Substitutions in an antibody Fv against a HicB-like antitoxin

The surface that the antibody covered on its target, a HicB-like antitoxin domain protein, was a stretch of beta sheet with exposed aromatic side chains, bordered by an acidic loop and a helix. All structures and binding changes described here were computed predictions rather than measurements.

Target sequence: MRTYLFTVVVEEDPFEDGRMAYHAYCPALKGASTWGYTKEEALKNIREVVEMTLESMKEHEEPIPQEPGVEIFTEPRVAVTV

Starting antibody: VH: QVQLQESGPGLVKPSETLSLTCTVSGFSVSDHRWHWVRQAPGKGLEWLGVINKSGLTYYNTPFTSRLTISVDTSKNQFSLKLSSVTAADTAVYYCARADPMFLDHWGQGTLVTVSS VL: EIVLTQSPDFQSVTPKEKVTITCRASQSVEKMLHWYQQKPDQSPKLLIKHASELASGIPSRFSGSGSGTDFTLTINSLEAEDAATYYCQQWFSNVSTFGQGTKLEIK

Predicted complex (target, then binder):
């Protein structure tokens, strides 16, 4: 098993009726994006989508992008073990 | 009032490219996510793809090599191109707007027949 | 890909009856499951959003419930104009899918 660290973006994506929703995506993984009705939900959901994406990539022996070693990060990140 | 209208040739020959345009009124095409959905005669709805606000596209897996969705902001339109068509691509094609994760506005649909 | 399976495929119904249609997702989509009504020769129309919220202008005899993988559309006291095909749709991630549809006809 190996733990991967990915930067994610969470942005406001409101409905037409004015209620707030949040779009979350992982720039390093094309195809990894989702929504949440709160920021917390969007972060939970993007972690699940990244996990599914990494499991698929591992199963198909695709190279998984890796970030450098230890860094100081100012943006939200998710840690996923597969 | 938001209105979506599909336009394009109703007949396309096999192996050629199916090309459709959706004209949007009531909203700026750059402010929303836009979908294409089709329905073969007597069959269910099949999601084809989306173009996001950023211009990034996602396509249903069987279509990734044949499908292109694009936006023309000067005309307030978005478009579908499906290459190398066969009779299996005969369907009613719908354009739709997302808000942001459900399809709240649909065009009337346009039938495209693929035949010699 | 997230597969949505509807049940039943077809149902012949009597006016005033309660009708229940189900949609099962192959993996959790939380509440990101929406229902559409399509009458013959018409475009689909949004019916239920977020599993359980009525879209604007939809009669209160329609309701939706569920979360995760199991979802239900209910029509309380069916009316003749409710004869249509009903589709569930998910857009949890980049790629959306529809269920195969459930056709309701009036006896």
């Amino acid at each position: 098993m190996r733990t991967y660290l990915f930067t994610v973006v969470v942005e406001e994506d409101p409905f037409e009726d004015g209620r707030m929703a949040y779009h979350a995506y992982c720039p390093a993984l094309k195809g990894a994006s989702t929504w949440g009705y709160t920021k917390e939900e969007a972060l939970k959901n993007i972690r699940e989508v990244v996990e599914m994406t990494l499991e698929s990539m591992k199963e198909h022996e695709e190279p998984i992008p890796q970030e450098p070693g230890v860094e100081i990060f100012t943006e939200p990140r998710v840690a996923v073990t597969v | 009032q938001v209105q979506l209208q599909e336009s394009g040739p109703g007949l396309v020959k096999p192996s050629e490219t199916l090309s459709l345009t959706c004209t949007v009124s009531g909203f700026s095409v750059s402010d929303h996510r836009w979908h294409w959905v089709r329905q073969a005669p007597g069959k269910g709805l099949e999601w084809l793809g989306v173009i996001n606000k950023s211009g990034l596209t996602y396509y249903n897996t069987p279509f990734t090599s044949r499908l292109t969705i694009s936006v023309d902001t000067s005309k307030n339109q978005f478009s579908l191109k499906l290459s190398s068509v066969t009779a299996a691509d005969t369907a009613v094609y719908y354009c739709a707007r997302a808000d942001p994760m459900f399809l709240d506005h649909w065009g009337q649909g346009t039938l495209v027949t693929v035949s010699s | 890909e997230i597969v949505l399976t509807q049940s039943p495929d077809f149902q012949s119904v009597t006016p005033k009856e309660k009708v229940t249609i189900t949609c099962r997702a192959s993996q959790s989509v939380e509440k990101m499951l929406h229902w559409y009504q399509q009458k013959p020769d018409q475009s689909p129309k949004l019916l239920i959003k977020h599993a359980s919220e009525l879209a604007s202008g939809i009669p209160s005899r329609f309701s939706g419930s569920g979360s995760g993988t199991d979802f239900t559309l209910t029509i309380n006291s069916l009316e003749a104009e409710d004869a249509a095909t009903y589709y569930c749709q998910q857009w949890f991630s980049n790629v959306s899918t529809f269920g195969q549809g459930t056709k309701l006809e009036i006896k």

Antibody residues carry H: for the heavy chain or L: for the light chain, and target residues have no prefix. Numbering is sequential along each chain rather than by an antibody scheme.

At the start, CDR-H3 lay over Phe15, Trp35 and Tyr37, while CDR-L3 ran alongside the strand bearing Thr34. H:Arg33 and H:Lys53 formed salt bridges with Asp13, as H:Arg97 did with Glu16.

The first mutant combined H:Arg33 to Tyr, L:Trp91 to Tyr and L:Ser93 to Thr, and predicted affinity climbed. H:Tyr33 replaced the salt bridge to Asp13 with a hydrogen bond and packing, while staying against Trp35. L:Tyr91 also kept its place on Trp35, and L:Thr93, like the serine, only grazed the target. Nearby, L:Met32 reached Tyr37, and L:Asn94 traded a hydrogen bond to Gly31 for packing against Ser33. No substitution could be credited alone, and all three were carried forward.

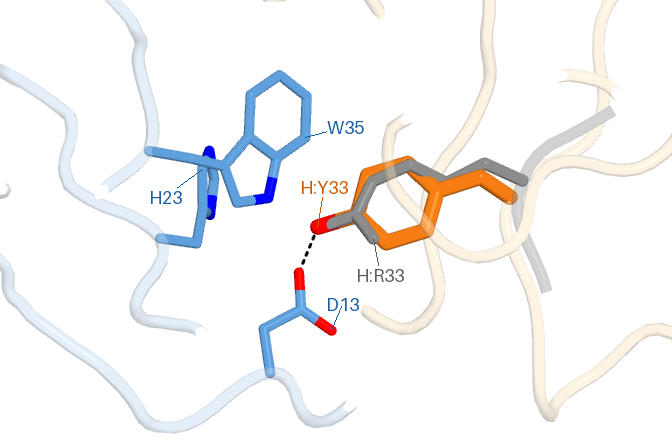
H:Arg33 to Tyr beside Asp13, His23 and Trp35, with the old side chain gray, the new one orange and target residues blue. The close-ups each come from a single predicted structure, whose polar contacts are dashed; the discussion ignores those that don't recur across predictions.

When H:Pro100 to Tyr was applied, predicted binding went down. The proline had rested against Asp13, Phe15 and Trp35. Tyrosine left Asp13, reached His23 and hydrogen-bonded to the Thr34 backbone, but H:Tyr33 came off Trp35 and L:Met32 off Tyr37. The larger ring may have crowded its neighbours, or the loop may have needed proline's rigidity.

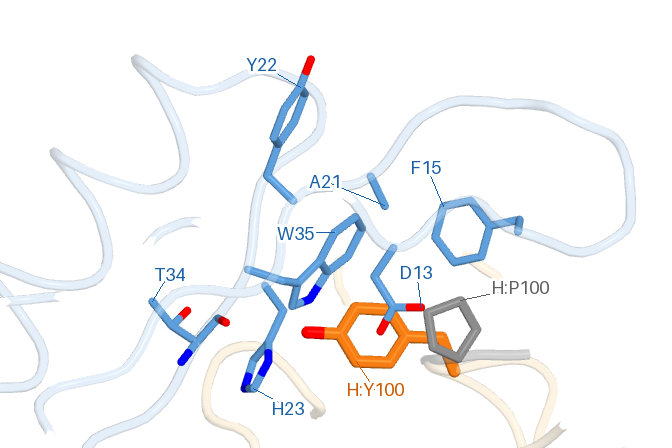
H:Pro100 to Tyr among Asp13, Phe15, His23, Thr34 and Trp35.

The mutant with H:Tyr33 to Arg, H:Met101 to Pro and L:Glu30 to Asp was modelled as a worse binder than the best design so far. Arginine recovered the Asp13 salt bridge but left Trp35 for His23. H:Met101 had spanned Phe15, Trp35 and Tyr37, whereas proline reached only Trp35, and L:His50 lost its Phe15 packing and its hydrogen bond to Tyr37. L:Asp30 still paired with Lys44 but no longer bonded to Asn45. Thinner cover over the aromatic patch was one plausible cause.

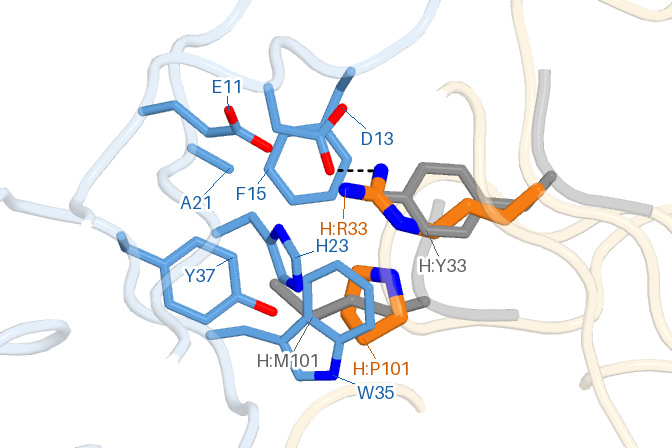
H:Tyr33 to Arg and H:Met101 to Pro, with Asp13, Phe15, His23, Trp35 and Tyr37.

With H:Met101 to Trp alone, computed affinity was lower than that of the best design so far. The indole kept methionine's aromatic partners and added Ala21, while L:Glu30 lost its hydrogen bond to Asn45. The local contacts did not explain the decline, though a flexible chain may fit between these rings more comfortably than a rigid one.

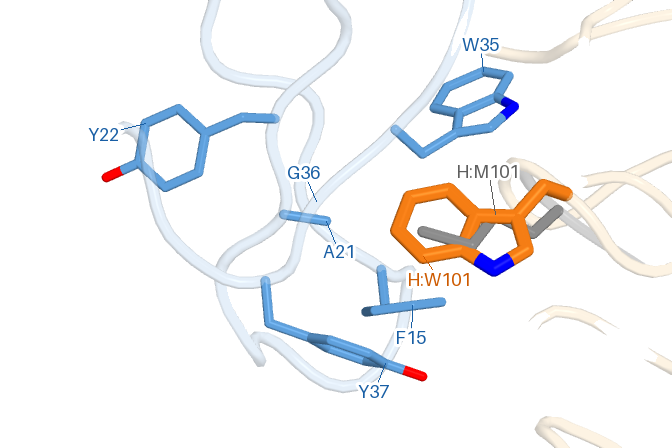
H:Met101 to Trp beside Phe15, Ala21, Trp35 and Tyr37.

A mutant carrying H:Asp99 to Asn, L:Glu30 to Tyr and L:Thr93 to Ser was predicted to associate about as readily as the best design so far. Asparagine removed a negative charge beside Glu16 and kept the hydrogen bond to its backbone, but lost contact with Phe15. L:Tyr30 exchanged the Lys44 salt bridge and the Asn45 bond for hydrogen bonds to Lys44 and Glu48, and L:Ser93 remained peripheral. Gains and losses may have cancelled, and none of these substitutions was kept.

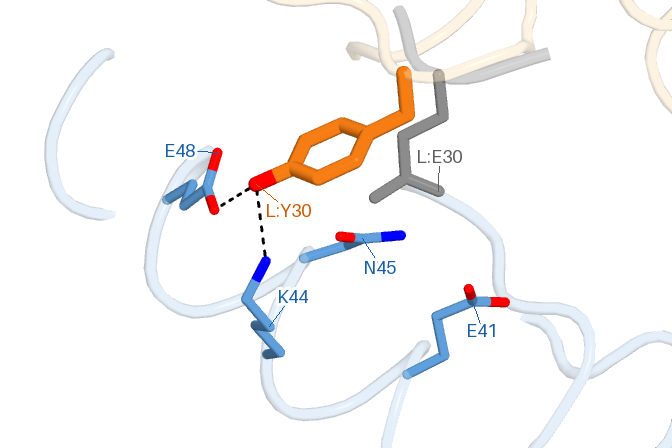
L:Glu30 to Tyr facing Glu41, Lys44, Asn45 and Glu48.

For predicted binding, the combination of H:Arg97 to Trp, L:Phe92 to His and L:Asn94 to Val was very harmful. H:Arg97 had paired with Glu16, L:Phe92 had lain against Asn45 and Val49, and L:Asn94 had hydrogen-bonded to His23 and Ser33. The mutant could not be placed reliably on the target, so its contacts were unknown. Losing both a charge pair and a hydrophobic contact with the helix could have been responsible.

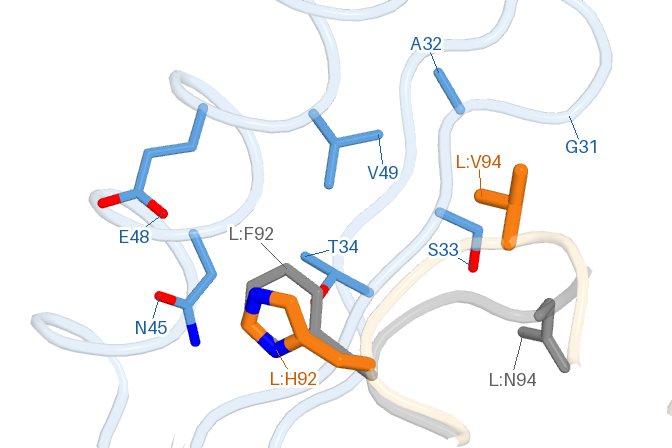
L:Asn94 to Val and L:Phe92 to His, overlaid on the earlier design's pose near Ser33, Thr34, Asn45 and Val49.

Where H:Tyr58 to Leu, L:Phe92 to Pro and L:Thr93 to Asn were made together, modelled affinity fell. Leucine stayed on Gly31 but lost Ser33, and L:Asn93 merely brushed Thr34. L:Pro92 preserved the backbone hydrogen bond to Thr34 and touched Trp35, yet gave up Asn45 and Val49. With L:Glu30 also releasing Asn45, this suggested a looser hold on the helix, although the substitutions were not separated.

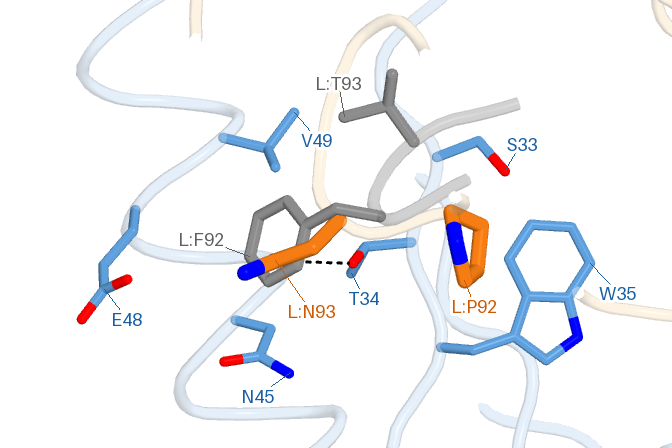
L:Phe92 to Pro and L:Thr93 to Asn, with Thr34, Trp35, Asn45 and Val49.

When H:Tyr58 to Phe was applied alone, predicted binding went down sharply. The tyrosine had covered Gly31 and Ser33, and no trustworthy arrangement of the mutant complex emerged. The missing hydroxyl had made no evident hydrogen bond to the target, so the contacts left a drop this large unexplained.

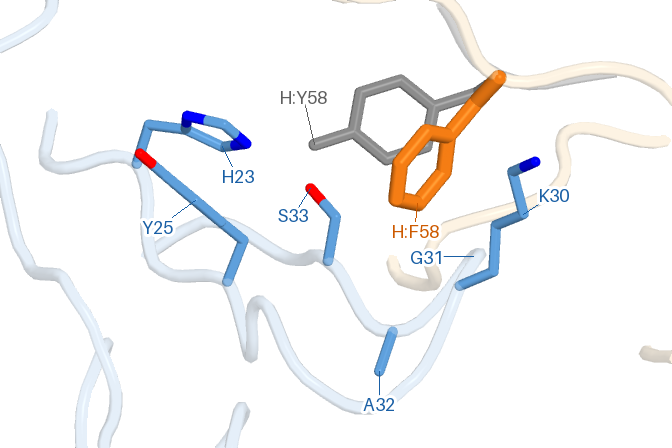
H:Tyr58 to Phe, overlaid on the earlier design's pose near Tyr25, Gly31 and Ser33.

The mutant with H:Met101 to Pro, L:Glu30 to Asp and L:Thr93 to Ser was computed to be a worse binder than the best design so far. This time proline held only Phe15, leaving Trp35 and Tyr37. The shorter aspartate lost Lys44 and Asn45 while remaining near the negative Glu41, and serine made only glancing contacts. Either the lost packing or the poorly partnered charge could have contributed.

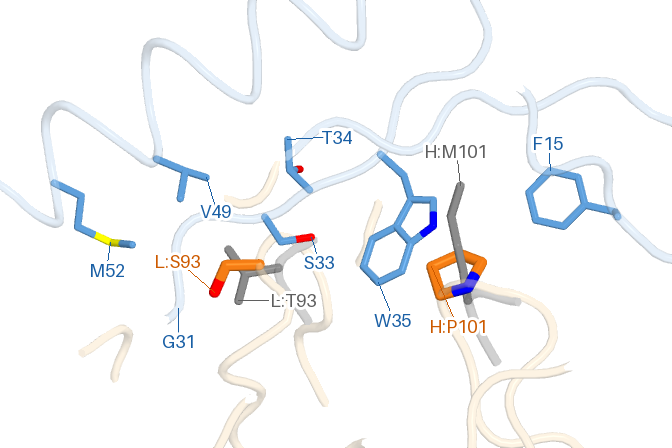
H:Met101 to Pro and L:Thr93 to Ser, with Phe15, Ser33, Trp35 and Val49.

With L:Glu30 to His, predicted affinity was higher than that of the best design so far. Glutamate had engaged Lys44 and Asn45, but at the price of sitting close to Glu41. Histidine instead hydrogen-bonded to Glu48, and elsewhere H:Phe27 settled against Glu16. On a helix face with these acidic residues, shedding a negative charge may have been worth more than the salt bridge. The earlier tyrosine had also shed it, without a net gain, but alongside other substitutions. L:His30 was carried forward.

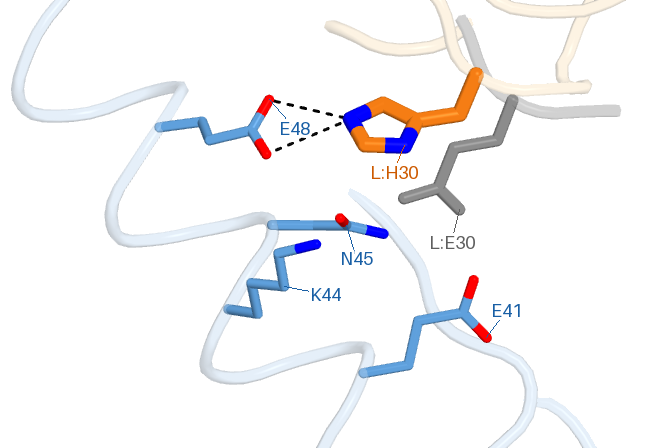
L:Glu30 to His facing Glu41, Lys44, Asn45 and Glu48.

H:Tyr58 to Phe was then made on this new background, and the mutant was expected to associate about as readily as the best design so far. Phenylalanine covered Gly31 and Ser33 just as tyrosine had. The hydroxyl therefore looked dispensable here, which cast doubt on how general the earlier collapse was. The tyrosine stayed.

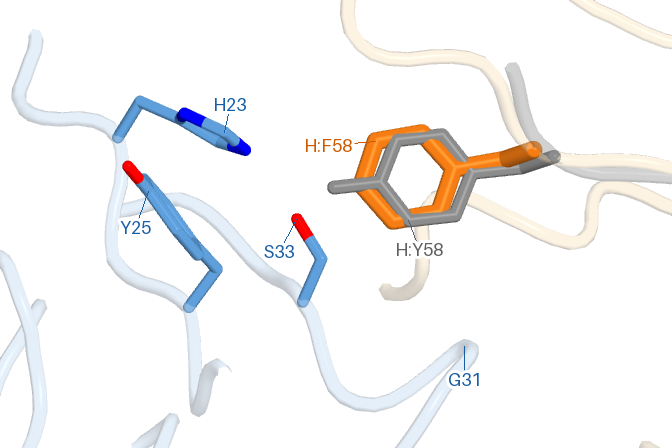
H:Tyr58 to Phe beside His23, Tyr25, Gly31 and Ser33.

For modelled binding, H:Tyr33 to Lys together with H:Tyr58 to Leu and H:Arg97 to Ser was severely harmful. Lysine paired with Asp13 but offered no packing against Trp35, and leucine scarcely reached Gly31 and Ser33. Serine abandoned the Glu16 salt bridge, while H:Met101 came away from Phe15. Replacing H:Arg97 had again coincided with a large loss, which implicated it without isolating it.

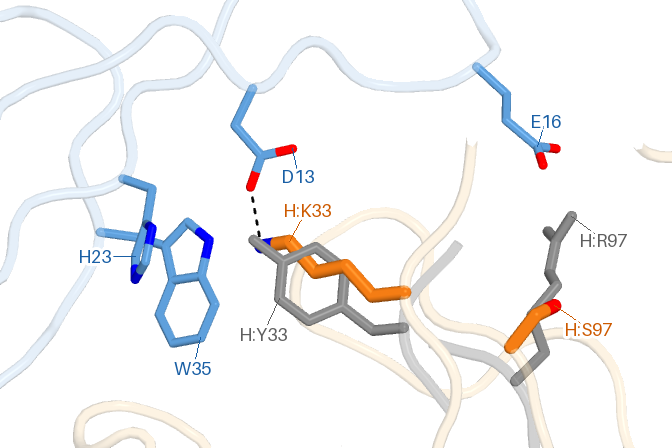
H:Tyr33 to Lys and H:Arg97 to Ser, with Asp13, Glu16, His23 and Trp35.

Where L:Asn94 to Leu was made, predicted affinity climbed. In the best design so far, the asparagine had leaned on Gly31 and hydrogen-bonded to its backbone. Leucine kept the main-chain bond with Ser33 and spread across His23, Ser33, Thr34 and Trp35. The L:Tyr91 backbone gained a hydrogen bond to Trp35, although H:Phe27 left Glu16. A nonpolar side chain probably suited this face of the sheet and helped seat CDR-L3 along the strand. It was retained.

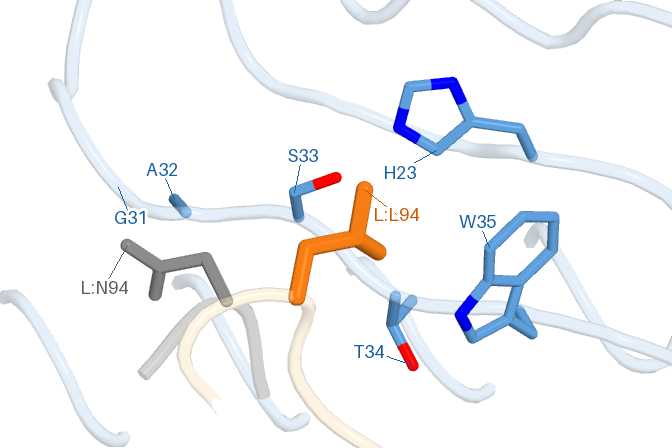
L:Asn94 to Leu among His23, Gly31, Ser33, Thr34 and Trp35.

When L:Lys31 to Asp was applied, computed binding stayed about flat. Lysine had only skimmed Tyr37, whereas aspartate lay against it and formed a hydrogen bond. H:Phe27 regained Glu16, but H:Pro100 lost Asp13. A polar bond at the rim may barely repay the cost of displacing water, and the substitution was not kept.

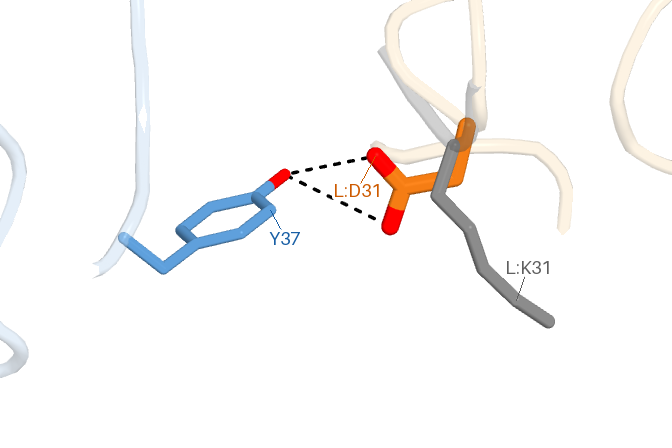
L:Lys31 to Asp beside Tyr37.

For predicted binding, H:Pro100 to Asp with H:Asp104 to Tyr and L:Lys31 to Leu was very harmful. The antibody adopted a different pose, in which H:Asp100 bonded to Thr53 in place of proline's contacts with Asp13, Phe15 and Trp35. H:Asp104 had been near Glu16 and L:Lys31 near Tyr37, but neither replacement touched the target consistently. A carboxylate next to Asp13 and the aromatic rings plausibly disfavoured the original pose.

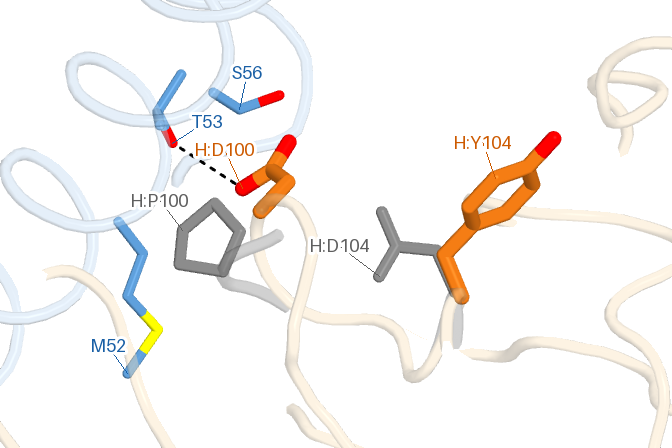
H:Pro100 to Asp and H:Asp104 to Tyr near Met52, Thr53 and Ser56, with the old antibody overlaid on the new pose.

The best design overall carried H:Arg33 to Tyr, L:Glu30 to His, L:Trp91 to Tyr, L:Ser93 to Thr and L:Asn94 to Leu. It was predicted to bind far better than the starting antibody, and its interface was modelled with confidence.

Final antibody: VH: QVQLQESGPGLVKPSETLSLTCTVSGFSVSDHYWHWVRQAPGKGLEWLGVINKSGLTYYNTPFTSRLTISVDTSKNQFSLKLSSVTAADTAVYYCARADPMFLDHWGQGTLVTVSS VL: EIVLTQSPDFQSVTPKEKVTITCRASQSVHKMLHWYQQKPDQSPKLLIKHASELASGIPSRFSGSGSGTDFTLTINSLEAEDAATYYCQQYFTLVSTFGQGTKLEIK

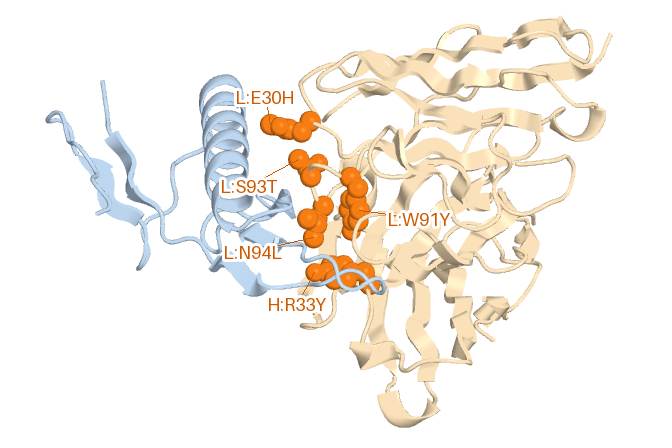
The whole final complex, with the target pale blue, the antibody pale orange and side chains that differ from the start as orange spheres.

The predictions favoured a binder that covered Phe15, Trp35 and Tyr37 closely, using compact H:Pro100 and flexible H:Met101, supported by H:Tyr33 and L:Tyr91, which arrived together. At the acidic loop, the best design kept positive partners, H:Lys53 for Asp13 and H:Arg97 for Glu16. Along the strand, the predictions favoured backbone hydrogen bonds from CDR-L3 and nonpolar L:Leu94, with an aromatic ring at H:58, where tyrosine was the safer choice. Against the helix, they favoured hydrophobic L:Phe92 and histidine rather than an acid at L:30.

They argued against large rings at H:100 and H:101, even when these reached new partners. On the weaker evidence of combined substitutions, they also argued against an acid at H:100, proline at H:101, leucine at H:58, and giving up either L:Phe92 or H:Arg97.